Researcher: This site on the invasion associated locus B (IalB) protein from Hyphomicrobiales poses a mixed chemical problem. Its strands present aromatic and aliphatic side chains among acids and bases, so a binder has to cover greasy surface while accommodating the charges nearby.

The target sequence is: MAVNLKGVLTGGIIAAMAAVGFAGASIAQNAQAEDAWVKVCNTDPKSKKEFCLITQELRTDTGQFLAQAVVREVTGESRKLLHLAVPPGMLIQPGLRVQVDGGKQDEAKYTICFPNACIAEMVIDENFIGNLKKGGKLIVTTLNQQGKARPFDLTLKGFTRIYDGEAIKPEELQAKQERLQSELQKRAEAARQKLIEQQRQANQ

The starting design, a helical minibinder of 74 residues, is: MTREEKIAAVKKAIKDAKDWHKKFLQKLKDADDNDDGKGGEEAKVNRQLAKFFAKSMHRELISMLRQELKALQQ

Predicted complex (target, then binder):
């Protein structure tokens, strides 16, 4: 039974987006480069099966959430899913076009919307995982209401290492999220101060 | 809109987002409690993924609204 959300309400929550900053900036404290991908695994308490999510968030320079890709796996199963979160307000019927670099275009179909994103999915297999491991970009393309293509480029740098590696521990994930939020707030503050200074000098 | 009206609107948006999130998570819990097994393992995994996305999207929405509120109050 899929999640049945009658009439996904755009909550009408229109917050003026004042945040300015870089997507994904984190304070790295280890010797390795920070990767855009994170692997999180959990064991379902009812089924006792482990499932893993390998995920990346794409953000604007201001830190505003823009898109998310999630590879979902269940240990011992060959069937995998790719889930893609994109901004709402796009044409639904065409779905999303999904492509690794200049390779074959696939289609992901929308399934559920939240106030700030809609989720599409497609079934993938080990061959697709191989393409992700060899590729440089995962390109997700949707159509806006005017029928124009809007691509989202998600880097595949680090995908292989994170996908093949151990899942992040919960305390490390929480620390990573806290550092990211602090950095995004600092960038939004800095950008606002630059705008205020520009307005002050323009009035001189 | 005045600055005070904008502040009130953002505060209301934060409350509405929290209420929506709570209700959505409760719907997932009710579906989990009423699961009769006919949807198999896939239905359970779909609810887990919906919960993952709900938490991720809620975190992003609240962060955005709080940044806007802070900007309006300075």
């Amino acid at each position: 039974m899929a999640v049945n959300l009658k009439g996904v309400l755009t909550g009408g929550i229109i917050a003026a987006m004042a945040a300015v900053g870089f997507a994904g900036a984190s304070i790295a404290q280890n010797a390795q480069a920070e990767d855009a991908w994170v692997k999180v695994c959990n064991t379902d308490p009812k089924s006792k099966k482990e499932f893993c999510l390998i995920t990346q968030e794409l953000r604007t320079d201001t830190g505003q959430f823009l898109a998310q890709a999630v590879v979902r796996e269940v240990t011992g199963e060959s069937r995998k899913l790719l889930h893609l979160a994109v901004p709402p307000g796009m044409l639904i019927q065409p779905g999303l076009r999904v492509q690794v670099d200049g390779g074959k275009q696939d289609e992901a179909k929308y399934t559920i919307c939240f106030p700030n994103a809609c989720i599409a999915e497609m079934v993938i297999d080990e061959n697709f995982i191989g393409n992700l491991k060899k590729g440089g970009k995962l390109i997700v393309t949707t159509l806006n209401q005017q029928g124009k293509a809007r691509p989202f480029d998600l880097t595949l740098k680090g995908f292989t290492r994170i996908y093949d590696g151990e899942a992040i521990k919960p305390e490390e994930l929480q620390a990573k999220q806290e550092r990211l939020q602090s950095e995004l707030q600092k960038r939004a503050e800095a950008a606002r101060q630059k705008l205020i200074e520009q307005q002050r000098q323009a009035n001189q | 809109m005045t600055r005070e009206e904008k502040i009130a609107a953002v505060k209301k948006a934060i409350k509405d987002a929290k209420d929506w999130h709570k209700k959505f998570l409760q719907k997932l819990k009710d579906a989990d409690d009423n699961d009769d097994g006919k949807g198999g393992e896939e239905a359970k995994v779909n609810r887990q993924l919906a919960k993952f996305f709900a938490k991720s999207m809620h975190r992003e929405l609240i962060s955005m609204l709080r940044q806007e509120l802070k900007a309006l109050q300075q």

Modeller: Every complex here is a computed model, so both contacts and outcomes are predictions rather than measurements. The binder meets the target mainly through helix 2, with some help from helix 1. Each step is compared with the parent, the best design so far.

Researcher: What does A54→M do in the binder's helix 2?

Modeller: It is predicted to bind much more weakly. A54 rests against target F114, and with methionine there is no reliable placement of the binder. Probably the longer side chain lacks room.

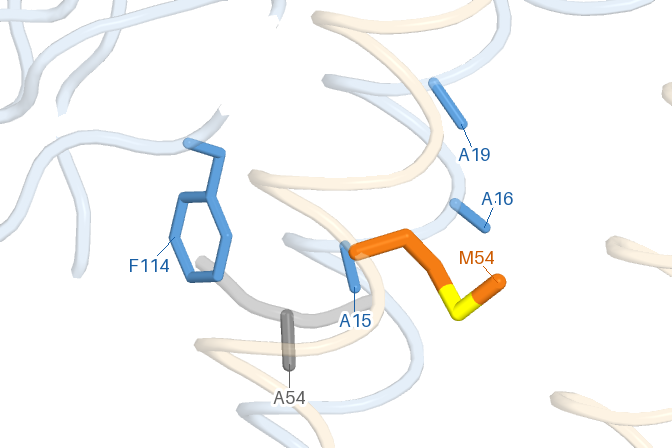
A54→M, with the old side chain gray, the new one orange, and target residues including A19 and F114 blue. The close-ups each come from a single predicted structure, whose polar contacts are dashed; only those that persist from model to model count as bonds in the text.

Researcher: And Q48→M + M57→N, on the same helix?

Modeller: The pair ranks worse. In the parent, Q48 hydrogen-bonds to target D44 and touches F51, while binder M57 lies against target F65 and F114. The variant's pose is uncertain. Losing either the polar bond or the greasy contact could be responsible.

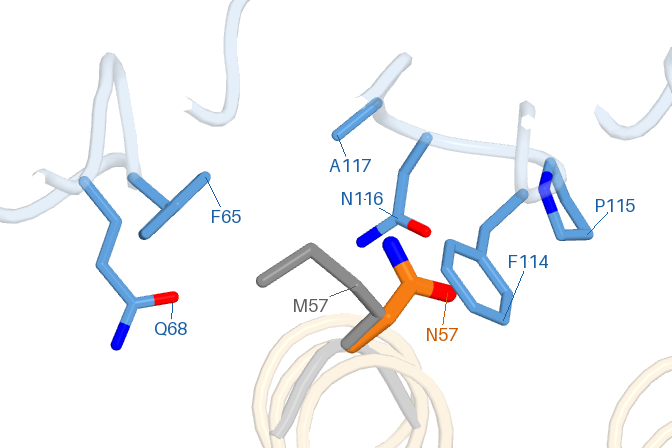
M57→N, with the variant laid onto the parent's pose, near target F65, F114 and N116.

Researcher: How about F53→M + E60→N, also in helix 2?

Modeller: This comes out far ahead in the prediction and becomes the parent. M53 keeps the ring's contacts with target V70, F114 and I119, though not H83. Binder E60 has a salt bridge to target R59 but sits near the target's acidic E57; neutral N60 hydrogen-bonds to that arginine, presumably without the repulsion. The pose shifts, bringing binder M57 against target A85, and the binder's own R59 gains a salt bridge to target E57 and a hydrogen bond to Q177. Neither mutation can take the credit alone.

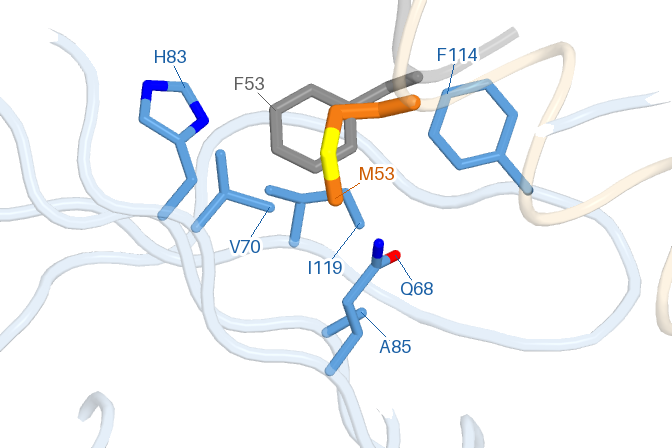
F53→M among target V70, H83, F114 and I119.

Researcher: What happens next door, with F52→N?

Modeller: The predicted effect is strongly negative. F52 covers target L53, and the variant has no dependable pose. A small polar amide is probably a poor substitute for a ring against leucine.

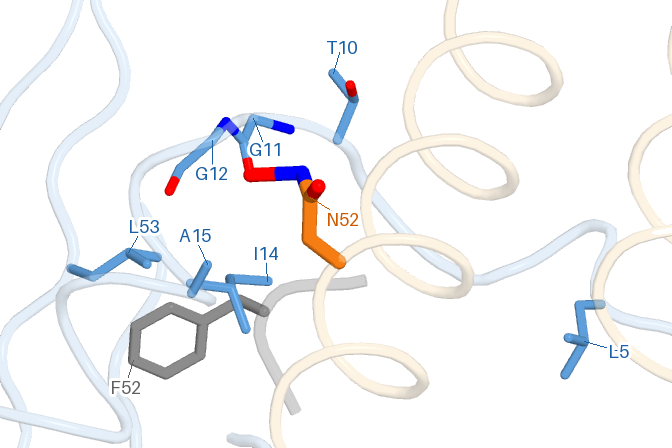
F52→N, with target residues including I14 and L53.

Researcher: What of F24→K + N60→H, one mutation in each helix?

Modeller: They rank about level with the parent, which stays. K24 keeps target F114 but loses I112. H60 still touches target F65 and hydrogen-bonds to target E57 instead of R59. Binder M53 loses target F114 while binder M57 gains target I119, so the exchanges may balance.

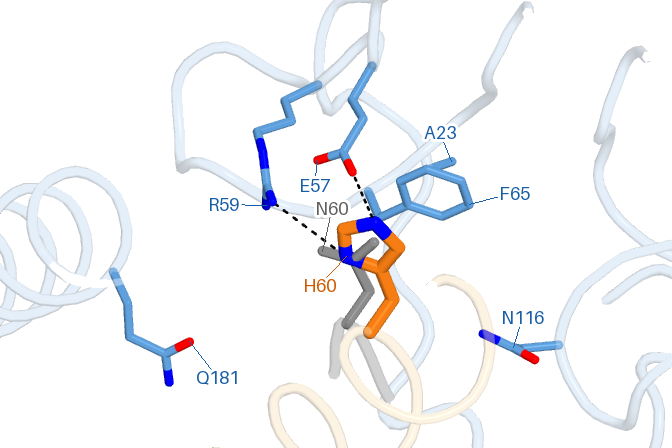
N60→H near target E57, R59 and F65.

Researcher: And F24→R by itself?

Modeller: The prediction is essentially unchanged, and F24 stays. Arginine only grazes target I112, where phenylalanine meets both I112 and F114. The pose shifts and other contacts rearrange, including the loss of binder W20's contact with target P115. The ring at 24 appears dispensable.

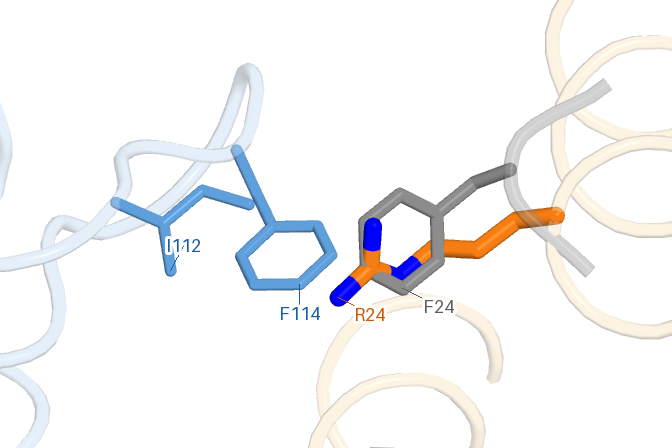
F24→R beside target I112 and F114.

Researcher: What does N60→D do?

Modeller: It ranks far worse. D60 keeps target F65, forms a salt bridge with target R59 and hydrogen-bonds to N116, so the contacts alone don't explain the drop. One possibility is the cost of restoring negative charge near target E57.

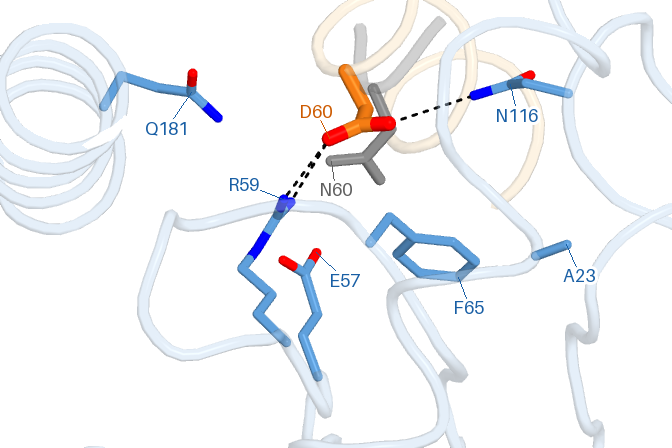
N60→D with target E57, R59, F65 and N116.

Researcher: How does A54→E fare?

Modeller: It comes out far behind in the prediction, with no trustworthy pose. The alanine lies against target F114, and both larger replacements do badly, which suggests a size limit. Burying a charge could add to the penalty.

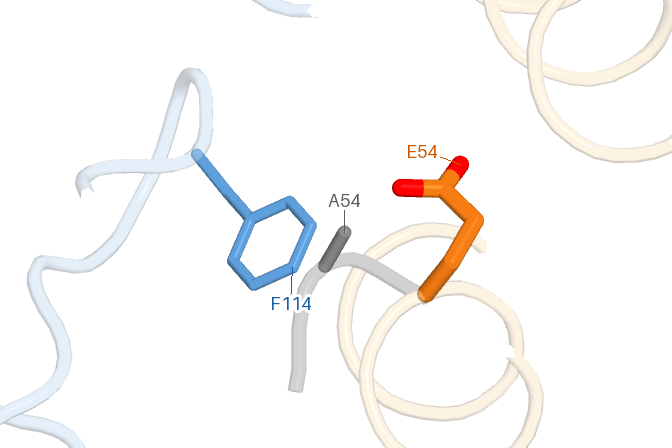
A54→E next to target F114.

Researcher: And M57→L, a helical turn along?

Modeller: This variant is predicted to bind more tightly and is carried forward. Leucine retains target F65, F114 and A117, plus the backbone hydrogen bond to N116. It gives up target A85, and binder M53 loses target F114, so added contacts are not the explanation. Perhaps leucine, being less flexible, pays less to settle into place.

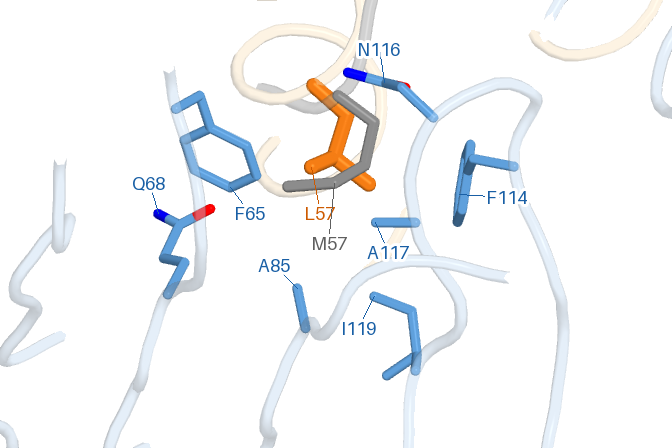
M57→L among target F65, A85, F114 and A117.

Researcher: What does N60→D do on this new parent?

Modeller: Its predicted effect is again strongly negative. The hydrogen bond to target R59 becomes a salt bridge, but contact with target F65 goes, the pose shifts, and binder M53 leaves target V70. Since aspartate and asparagine are nearly the same size, charge is the likely problem in both steps.

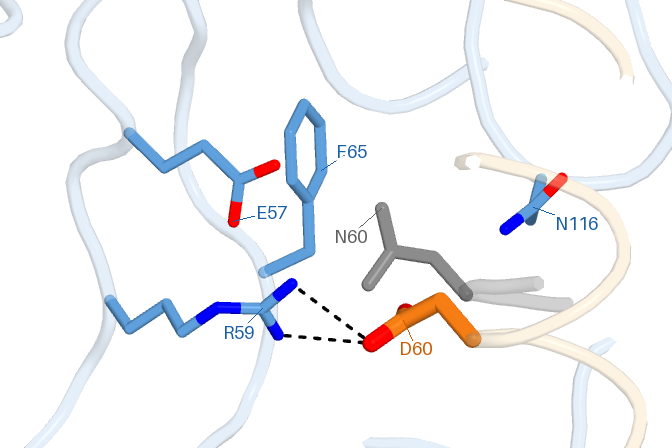
N60→D in the L57 design, near target E57, R59 and F65.

Researcher: How about W20→V in helix 1?

Modeller: Binding is predicted to be much weaker. Tryptophan spans target F114 and P115, whereas valine makes no lasting contact and the binder shifts. Valine is hydrophobic too, but apparently too short to reach this surface.

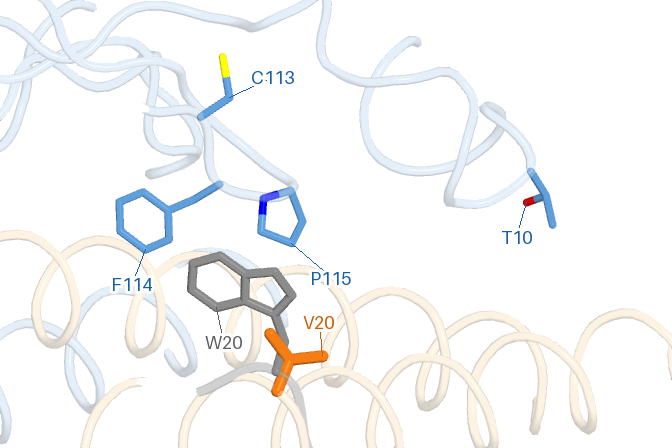
W20→V near target C113, F114 and P115.

Researcher: And S56→Y in helix 2?

Modeller: That ranks far worse. The serine hydrogen-bonds to target E57 and Q68, and tyrosine leaves the binder without a well-defined position. Both have a hydroxyl, but tyrosine carries it beyond a bulky ring that probably cannot fit here.

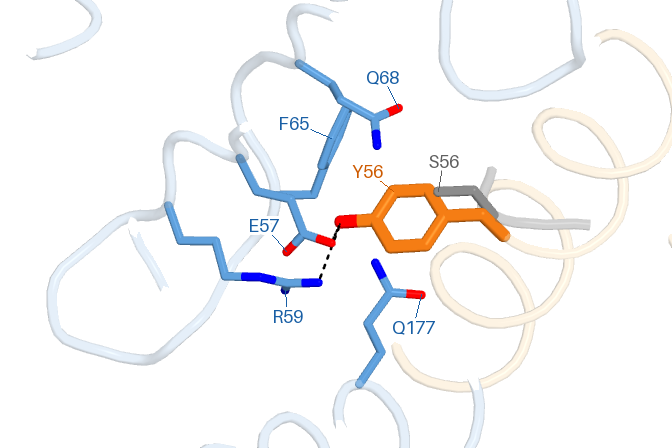
S56→Y with target E57, R59, F65 and Q68.

Researcher: What about the helix 1 neighbours, D16→R + A17→E?

Modeller: They come out behind in the prediction. R16 loses the aspartate's contact with target I13, and position 17 goes from brushing I13 to brushing target P115. Binder L61 and E68 also lose target M17 and V20, respectively. These peripheral changes don't single out either mutation.

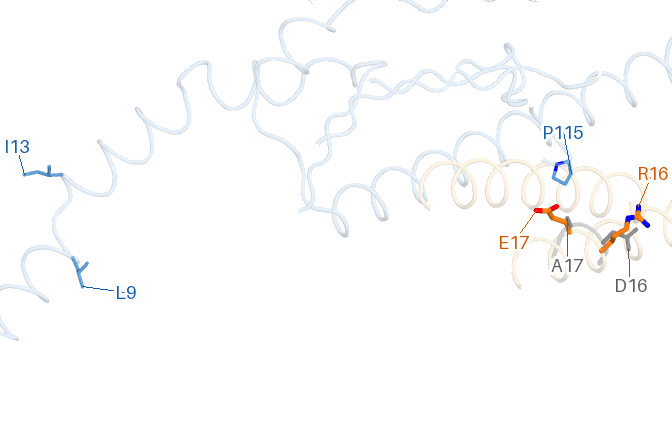
D16→R + A17→E near target L9, I13 and P115.

Researcher: What does L57→T give?

Modeller: A strongly negative predicted effect. Threonine keeps target F114 and the backbone bond to N116 but loses F65 and A117. A short, partly polar side chain seems unable to fill the space between the two target rings.

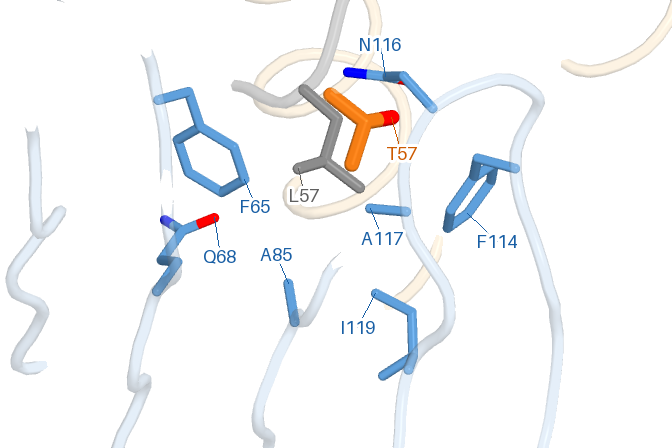
L57→T among target F65, F114, N116 and A117.

Researcher: And A50→L in helix 2?

Modeller: It ranks better and joins the parent. Alanine has no persistent target contact, while leucine just reaches target I112 and F114. Binder M53 also gains target H83 and I119, although some peripheral contacts go. With such a light direct touch, the benefit may come partly from how the helix seats.

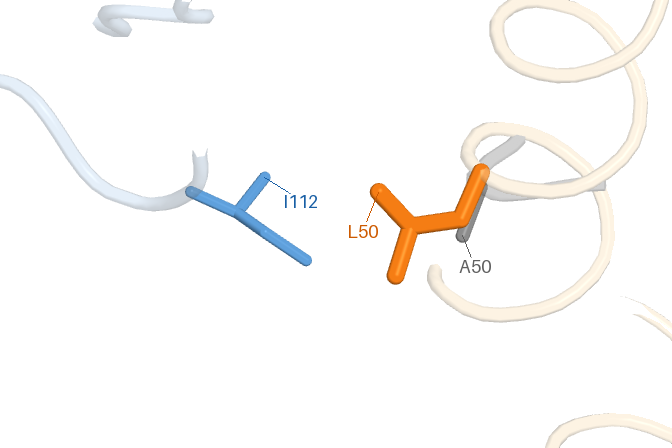
A50→L beside target I112.

Researcher: How does V45→A do, earlier in that helix?

Modeller: It ranks about the same, so valine stays. Alanine keeps target F51 and R72 but loses V74. Binder L49 also loses target L53, and binder N60 its hydrogen bond to target E57, at no evident cost.

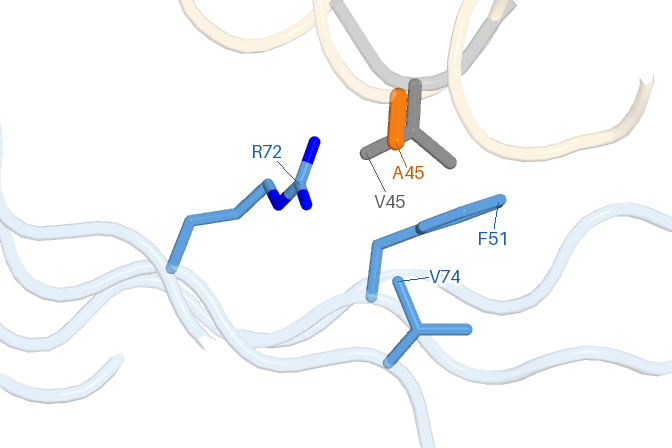
V45→A with target F51, R72 and V74.

Researcher: What about L49→F, one turn further on?

Modeller: It is predicted to bind more tightly and becomes the parent. Phenylalanine keeps target R72 and H83 and trades L53 for V70 and I119. Binder M53 gives up target V70 and H83 and meets Q68, while binder L50 settles onto target I112. The broad ring plausibly covers these strands better, taking over some of the methionine's role.

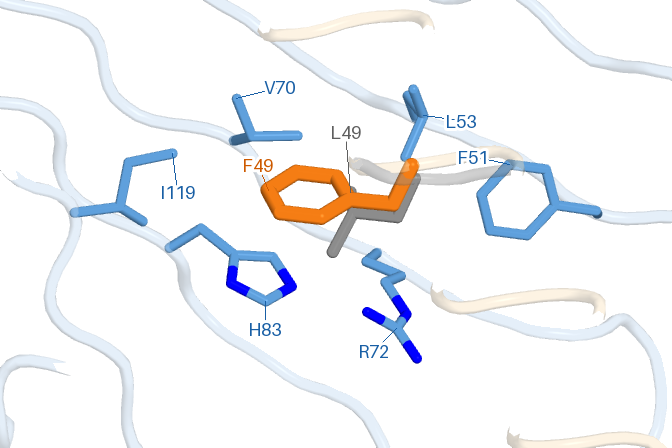
L49→F among target L53, V70, R72, H83 and I119.

Researcher: And V45→H?

Modeller: It comes out about even in the prediction and is not kept. Histidine touches target F51 and V74 but loses R72. Alanine, valine and histidine all fare similarly, suggesting a tolerant position.

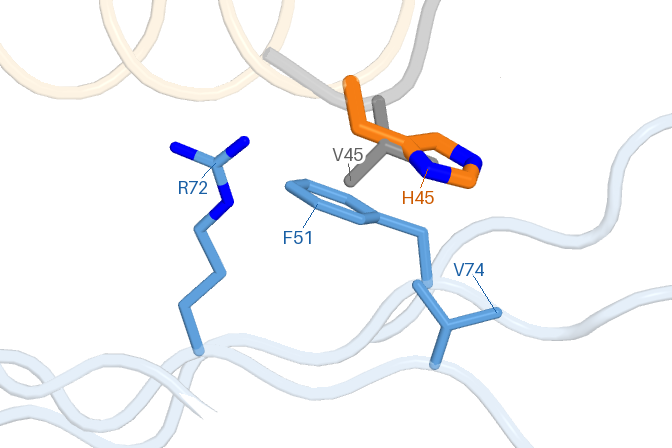
V45→H with target F51, R72 and V74.

Researcher: Which design ranks best overall?

Modeller: The one carrying L49→F + A50→L + F53→M + M57→L + E60→N. It is predicted to bind far more tightly than the start, and its interface is modelled with confidence.

Its sequence is: MTREEKIAAVKKAIKDAKDWHKKFLQKLKDADDNDDGKGGEEAKVNRQFLKFMAKSLHRNLISMLRQELKALQQ

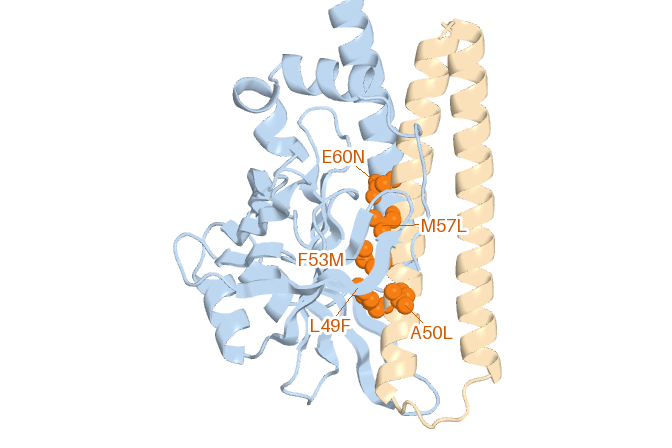
The whole final complex, with the target pale blue, the binder pale orange, and side chains that differ from the start as orange spheres.

Researcher: So what does this target want from a binder?

Modeller: The predictions favor a hydrophobic face with carefully matched sizes. Around target F114, that means a large ring at binder position 20, a small alanine at 54, and leucines at 50 and 57. Across the strands, they favor phenylalanines at binder positions 49 and 52, covering target V70, H83, I119 and L53. Binder M53 fits alongside, though its own contribution is never isolated.

Near target E57, R59 and Q68, they favor compact, neutral hydrogen bonders, the binder's S56 and N60, with binder R59 pairing with target E57. Binder positions 24 and 45 tolerate the replacements tried. The predictions argue against bulk at 54 or 56, smaller side chains such as valine at 20, asparagine at 52 or threonine at 57, and an acid at 60, even when it forms a salt bridge.